Mutating a minibinder against a bacterial histidine kinase

The target is a histidine kinase from Gammaproteobacteria, possibly just one domain of it. The site is a mostly helical surface with both hydrophobic and charged side chains.

Target sequence: MSVGEICNQEVVVIDRKASVYEAARMMRNHHVGSLVVVDQSSTTPMKPVGIVTDRDLVVEIMAKEVPEEVLTTGDLIAPELLTARESDGIWETIMRMRAMGVRRLPVVNTGGNLSGMLTMDDLLKFLADEFSDIVRLIRREQIRERDLRPPA

Starting 90-residue binder: HKTMQEIKKYIAEVLEWLKDVAAGNIDKKESYRQIKRVLYSLILFLMLAKKEMSDDLKQRIRDFLKNVIDNFDNADVRKKAREALAELES

The predicted pose of the binder on its target:
């Protein structure tokens, strides 16, 4: 089971040159708490370069004295972004997310372009399906084991 | 929220099945593949959401894992059960 099979492909993006005001409006309008930041002027305009969250906006705008009209999403993101590839295994990816303390992970294709986001909700849906399938298989094996084993 | 409750419900059902396996009501040898799959999925759920589990469910899981470690004769199954127990207690 790979990250690409589980991730959510409906991801809200914003350009790194967009203002923090624009970021807040995008979050409100799309009902999301985070955006993937891209550099639309680059040669790879869908390559993720960062994540900005509603918490980042609150901390950076309200706790600092920088005017929000000059602050961009690119100013808020860390210099390095942690990502997963579509082909990555789910187990190893969850271990990485725990080790790095992240709850969201942009997913990229083989070209390095954004293809999705892996979130807690996506992982929980995967687990629900997995346990449901296990329960079904358990009941089928119980019936088969009973049918193949003669009574004592 | 609702997905979490579904997972907890399925885990409770799996734990009842595992009691039958441990009691000898179901052949352990024929069940080891599914037991391993349960243990892998359980470790993942513990990593994600053990704080969302009741103390009762955690104790039921703990009792099952200790039973596997003490009484099952498959080395891979016992190893995975130890890993799950370590995750639960961390």
């Amino acid at each position: 089971m790979s990250v690409g099979e589980i991730c959510n492909q409906e991801v809200v993006v914003i350009d790194r040159k967009a203002s923090v005001y624009e970021a807040a409006r995008m979050m409100r309008n799309h009902h999301v708490g985070s955006l993937v930041v891209v550099d639309q002027s680059s040669t790879t305009p869908m390559k993720p370069v960062g994540i900005v969250t509603d918490r980042d906006l609150v901390v950076e705008i309200m706790a600092k004295e920088v005017p929000e009209e000059v602050l961009t999403t690119g100013d808020l993101i860390a210099p390095e972004l942690l990502t997963a590839r579509e082909s990555d295994g789910i187990w190893e990816t969850i271990m990485r997310m725990r080790a790095m303390g992240v709850r969201r992970l942009p997913v990229v294709n083989t070209g390095g372009n954004l293809s999705g986001m892996l979130t807690m909700d996506d992982l929980l849906k995967f687990l629900a399906d997995e346990f449901s399938d296990i329960v079904r298989l358990i009941r089928r094996e119980q019936i088969r084991e009973r049918d193949l084993r003669p009574p004592a | 929220h609702k997905t979490m409750q579904e997972i907890k419900k399925y885990i409770a059902e799996v734990l009842e099945w595992l009691k039958d396996v441990a009691a000898g009501n179901i052949d352990k040898k024929e069940s080891y593949r599914q037991i391993k799959r349960v243990l892998y999925s359980l470790i993942l759920f513990l990593m994600l959401a053990k704080k969302e589990m009741s103390d009762d469910l955690k104790q039921r899981i703990r009792d099952f894992l200790k039973n596997v470690i003490d009484n099952f004769d498959n080395a891979d199954v016992r190893k995975k059960a130890r890993e799950a127990l370590a995750e639960l207690e961390s």

Every structure and binding outcome here comes from prediction, and none has been measured. Each variant is made from, and compared with, the best design so far, called the incumbent. Mutations are always in the binder.

1. Q: How does Y10E, in helix 1, compare with the starting design? A: It ranks far lower and is dropped. Binder Y10 lies against target F131, S132 and V135, whereas the variant cannot be placed reliably on the target. A charged glutamate is probably a poor substitute for an aromatic ring on this largely nonpolar patch.

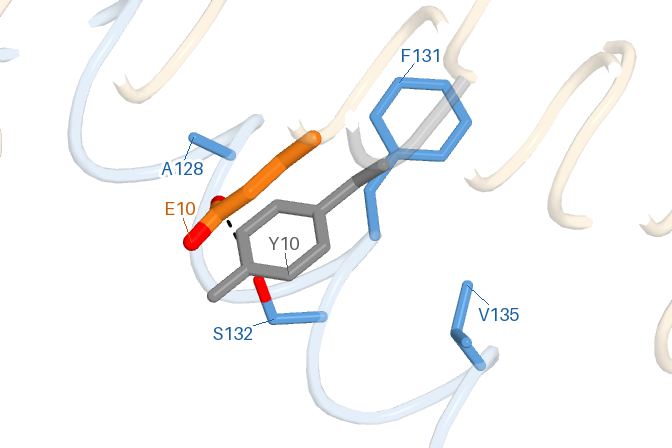
Y10E near target A128, F131, S132 and V135, with the old side chain gray, the new one orange and target residues blue. These views use one predicted model apiece and draw its polar contacts as dashes; the text follows the consensus of the predictions, so the two can differ.

2. Q: What does I43H do in helix 2? A: It gives a better predicted binder, which becomes the incumbent. Both isoleucine and histidine touch target W91, so the partner is unchanged. The flat, polar imidazole may suit the tryptophan ring better than a branched aliphatic group does.

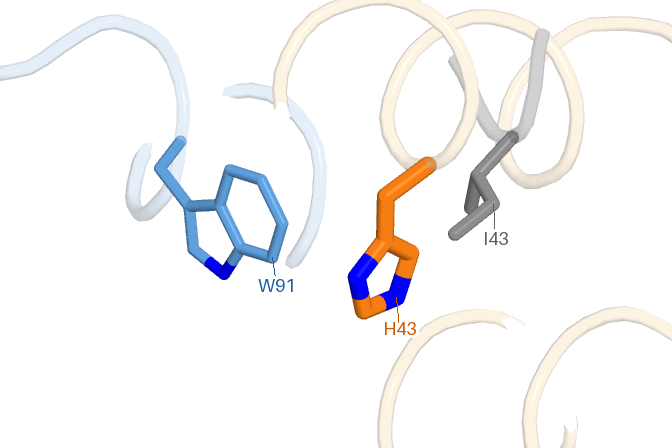
I43H beside target W91.

3. Q: How does L15F/I26L, in helix 1 and a loop, fare? A: It ranks far lower and is discarded. Neither position contacts the target consistently, before or after, although binder I7 loses touch with target L124. The contacts do little to explain so large a drop, and a disturbance of the binder's own fold is one possibility.

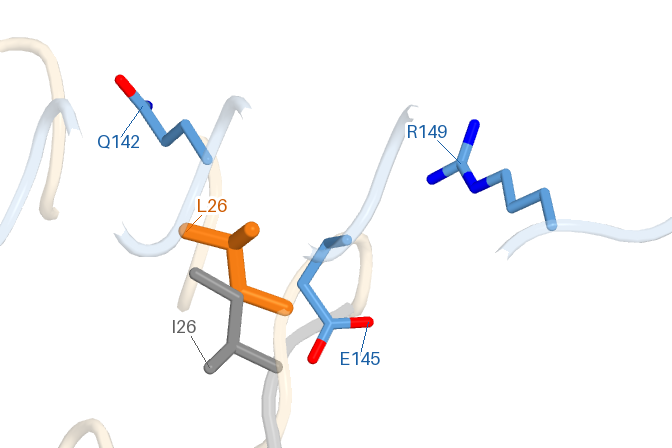
I26L with target Q142, E145 and R149.

4. Q: What follows from M47Q/L48A in helix 2? A: The variant is a much poorer predicted binder and is not kept. In the incumbent, M47 meets target W91, I94 and M95, while L48 meets target I94, M120 and L123. With one made polar and the other shortened, no dependable binding arrangement emerges. Lost hydrophobic contact is the likely cause, though the mutations cannot be judged separately.

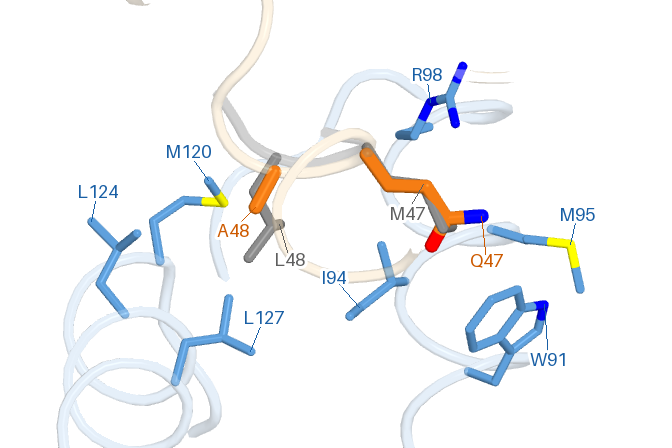
M47Q/L48A laid onto the earlier design's pose, near target W91, I94, M95 and M120.

5. Q: Where does Y10E/N25Q, in helix 1 and a loop, rank? A: Lower, so the incumbent stays. Here E10 retains the tyrosine's contacts with target F131, S132 and V135 and adds a hydrogen bond to the S132 backbone. Binder Q25 only grazes target E145, and binder I7 loses target L124. Together with variant 1, this suggests that glutamate cannot replace the ring's broad surface, even when it finds a hydrogen bond.

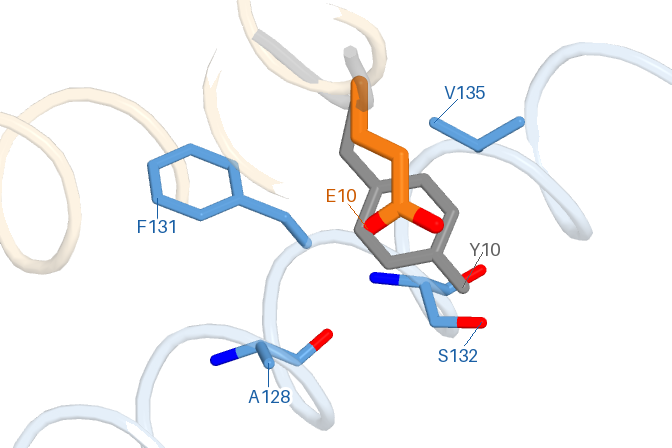
Y10E with target A128, F131, S132 and V135.

6. Q: What is the effect of L44W in helix 2? A: It ranks far lower and is set aside. Binder L44 sits against target W91 and L127, and tryptophan reaches I90, I94 and F126 as well. Touching more residues need not mean fitting better: the bulky indole may crowd this hydrophobic spot.

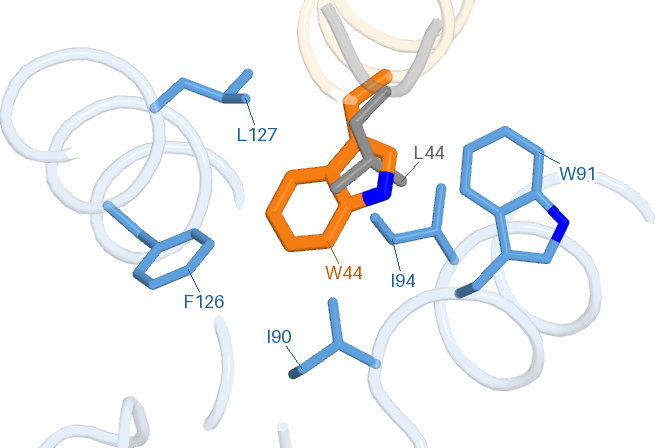
L44W among target I90, W91, I94, F126 and L127.

7. Q: How does R37Q/F45L, both in helix 2, compare? A: It ranks about level, and the incumbent is retained. Q37 keeps the arginine's contact with target I134 but gives up its salt bridge to E130. L45 keeps target L127 but loses L124, while binder L42 gains target F131. The lost contacts may be dispensable, or the new one may offset them.

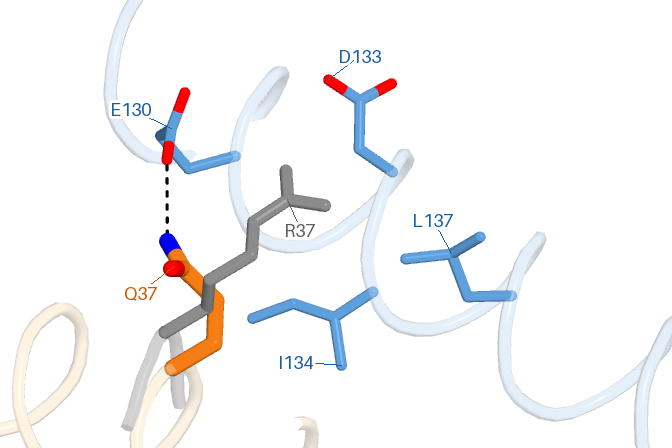
R37Q near target E130, D133, I134 and L137.

8. Q: What happens with V38M/Y40F in helix 2? A: This is a far poorer predicted binder, and it is dropped. V38 touches target I134 and Y40 touches target W91 in the incumbent, but the variant's placement is uncertain. The longer methionine may fit badly, or the tyrosine hydroxyl may matter; neither change is tested alone.

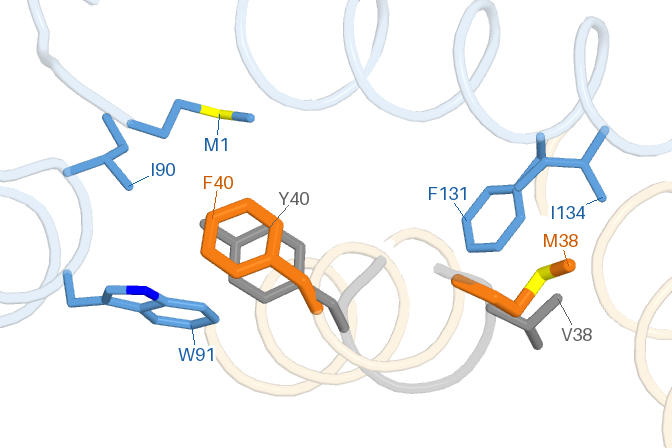
V38M/Y40F with target I90, W91, F131 and I134.

9. Q: How does L44V fare in helix 2? A: The variant ranks far lower and is not carried forward. Valine still touches target W91 and L127, as leucine does, but is shorter and less favorable in a helix. Since tryptophan also fares badly, this position seems to need leucine's particular size and shape.

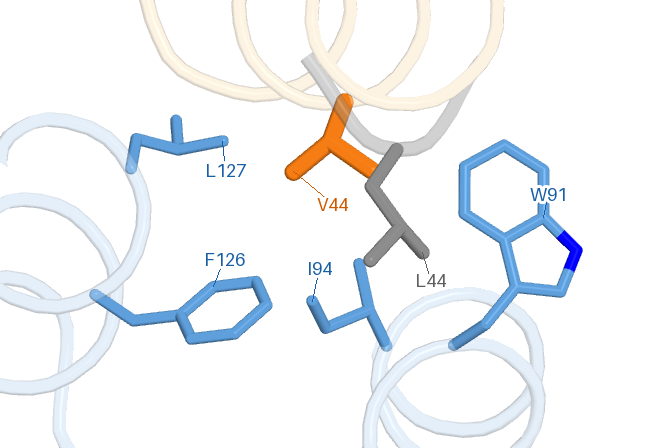
L44V near target W91, I94, F126 and L127.

10. Q: What comes of I26D/R37Q, in a loop and helix 2? A: A much lower rank leaves the incumbent in place. Binder R37 had bridged to target E130 and touched I134, while binder I26 had no lasting target contact; now the complex has no reliable geometry. R37Q is tolerated alongside F45L, so suspicion falls on I26D, which may put a charge where the binder's fold needs a nonpolar group. That remains unproven.

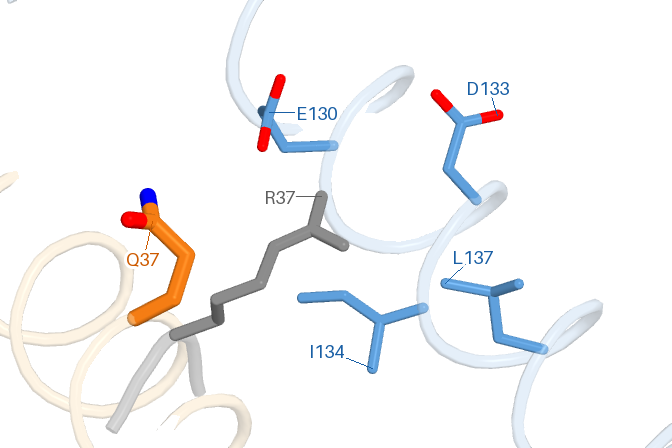
R37Q with target E130, D133, I134 and L137.

11. Q: Where does S41L/L57F, in helices 2 and 3, rank? A: It ranks higher and takes over as incumbent, with H43 retained. Binder S41 touches target F131, and the larger leucine extends to E130 too. Binder L48 also gains target L127, while position 57 makes no regular target contact in either form. Leucine plausibly fills space beside the F131 ring, but F57 could contribute from within the binder.

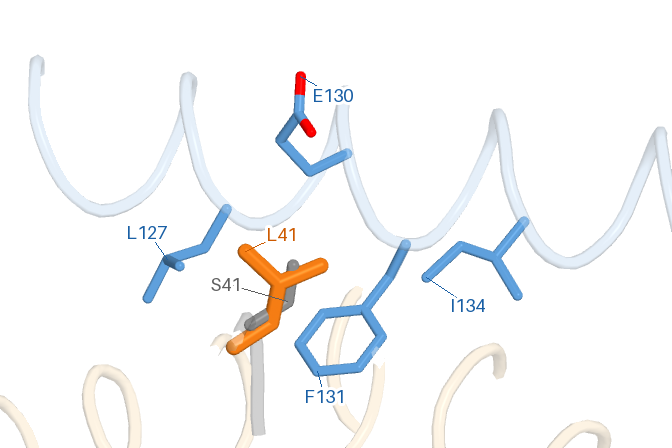
S41L near target L127, E130, F131 and I134.

12. Q: What does I7L/E52K do, in helix 1 and a loop? A: The rank is essentially unchanged, and the variant is not adopted. L7 keeps target L127, A128 and F131 but loses L124. E52 only brushed target R103, and K52 puts a like charge near it. Binder V14 and L41 gain nonpolar contacts, F45 and L48 lose some, and R37 loses its salt bridge to target D133. These shifts may roughly cancel.

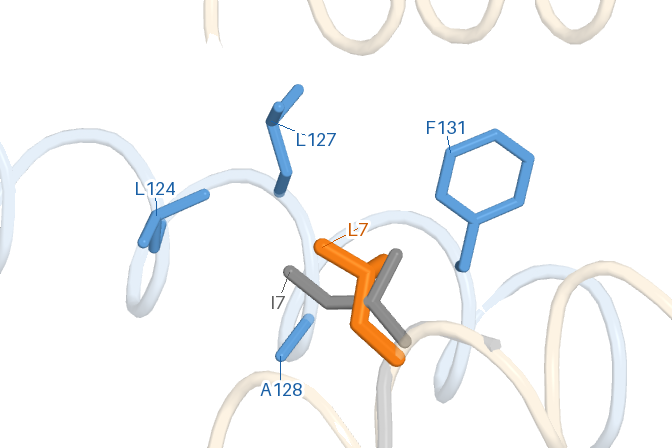
I7L with target L124, L127, A128 and F131.

13. Q: How does D20E compare, in helix 1? A: It ranks about the same, so the incumbent stands. Neither side chain holds a contact with the target, and the charge is conserved, which probably leaves the interface little to respond to.

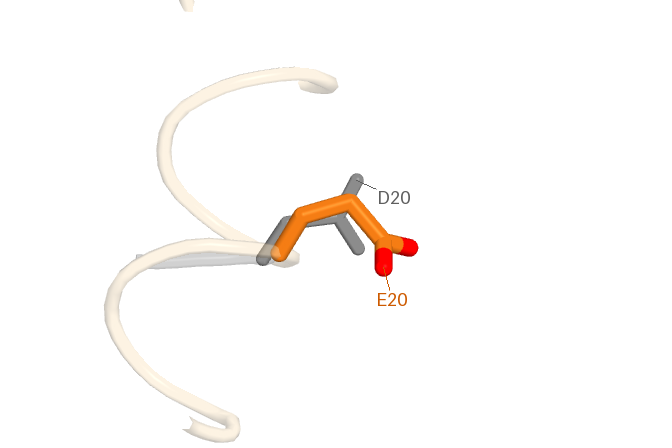
D20E, with no target residue close enough to be drawn.

14. Q: What is the result of E87N in helix 4? A: It is a poorer predicted binder and is discarded. Binder E87 forms a salt bridge with target R98, whereas the shorter, neutral asparagine has no stable partner on the target. Binder Y40 gains target M1, L41 gains target L127, and binder K50 is no longer near the like-charged R98. The salt bridge appears to outweigh these gains.

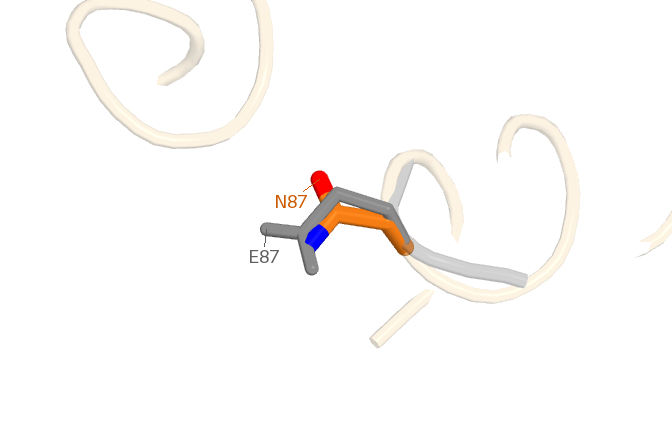
E87N, with the old binder laid onto the new pose and no target residue close enough to be drawn.

15. Q: How does L41W/E87Q, in helices 2 and 4, fare? A: It ranks lower and is not kept. W41 retains target E130 and F131, adds M1, F126 and L127, and hydrogen-bonds to E130. Binder Y40 and the M47 backbone gain hydrogen bonds to target W91 and R98, respectively. However, Q87 loses the R98 salt bridge, binder R37 loses target D133, and binder L48 loses target L127. Neutralizing position 87 may again be costly, though the tryptophan's own effect is unresolved.

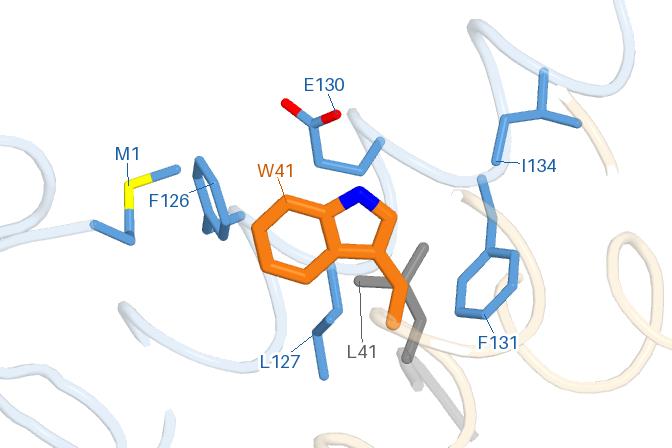
L41W among target M1, F126, L127, E130, F131 and I134.

The best design overall is variant 11, which carries S41L/I43H/L57F. It ranks far higher than the start, and its interface is predicted with confidence.

Final sequence: HKTMQEIKKYIAEVLEWLKDVAAGNIDKKESYRQIKRVLYLLHLFLMLAKKEMSDDFKQRIRDFLKNVIDNFDNADVRKKAREALAELES

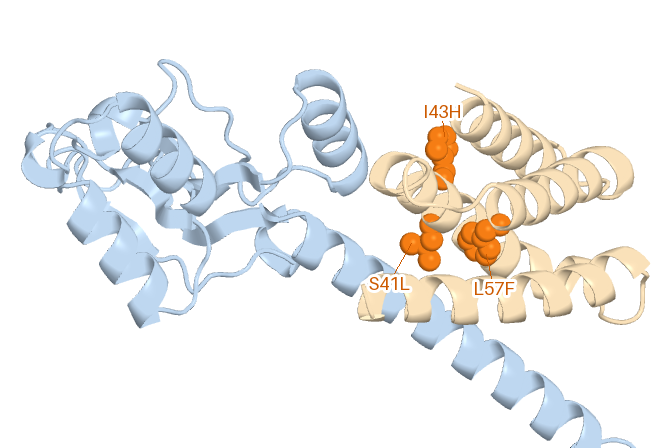
The whole final complex, with the target pale blue, the binder pale orange and side chains that differ from the start as orange spheres.

Against this target, the predictions favor well-fitted hydrophobic side chains on helices 1 and 2, flanked by complementary charges. On helix 1, binder I7 and an aromatic Y10 cover the surface around target F131. On helix 2, they favor histidine at 43 beside target W91 and leucine at 44 against target W91, I94 and L127. Binder M47 and L48 cover the patch around target I94, M95 and M120, and leucine at 41 is favored together with F57. An acidic E87 opposite target R98 appears worth keeping, while R37's salt bridges seem less essential.

The predictions disfavor glutamate at 10, tryptophan or valine at 44, a neutral amide at 87, and the pairs M47Q/L48A and V38M/Y40F. They also suggest caution at I26, despite its lack of steady target contact, since both variants that alter it, each with a second mutation, rank far lower.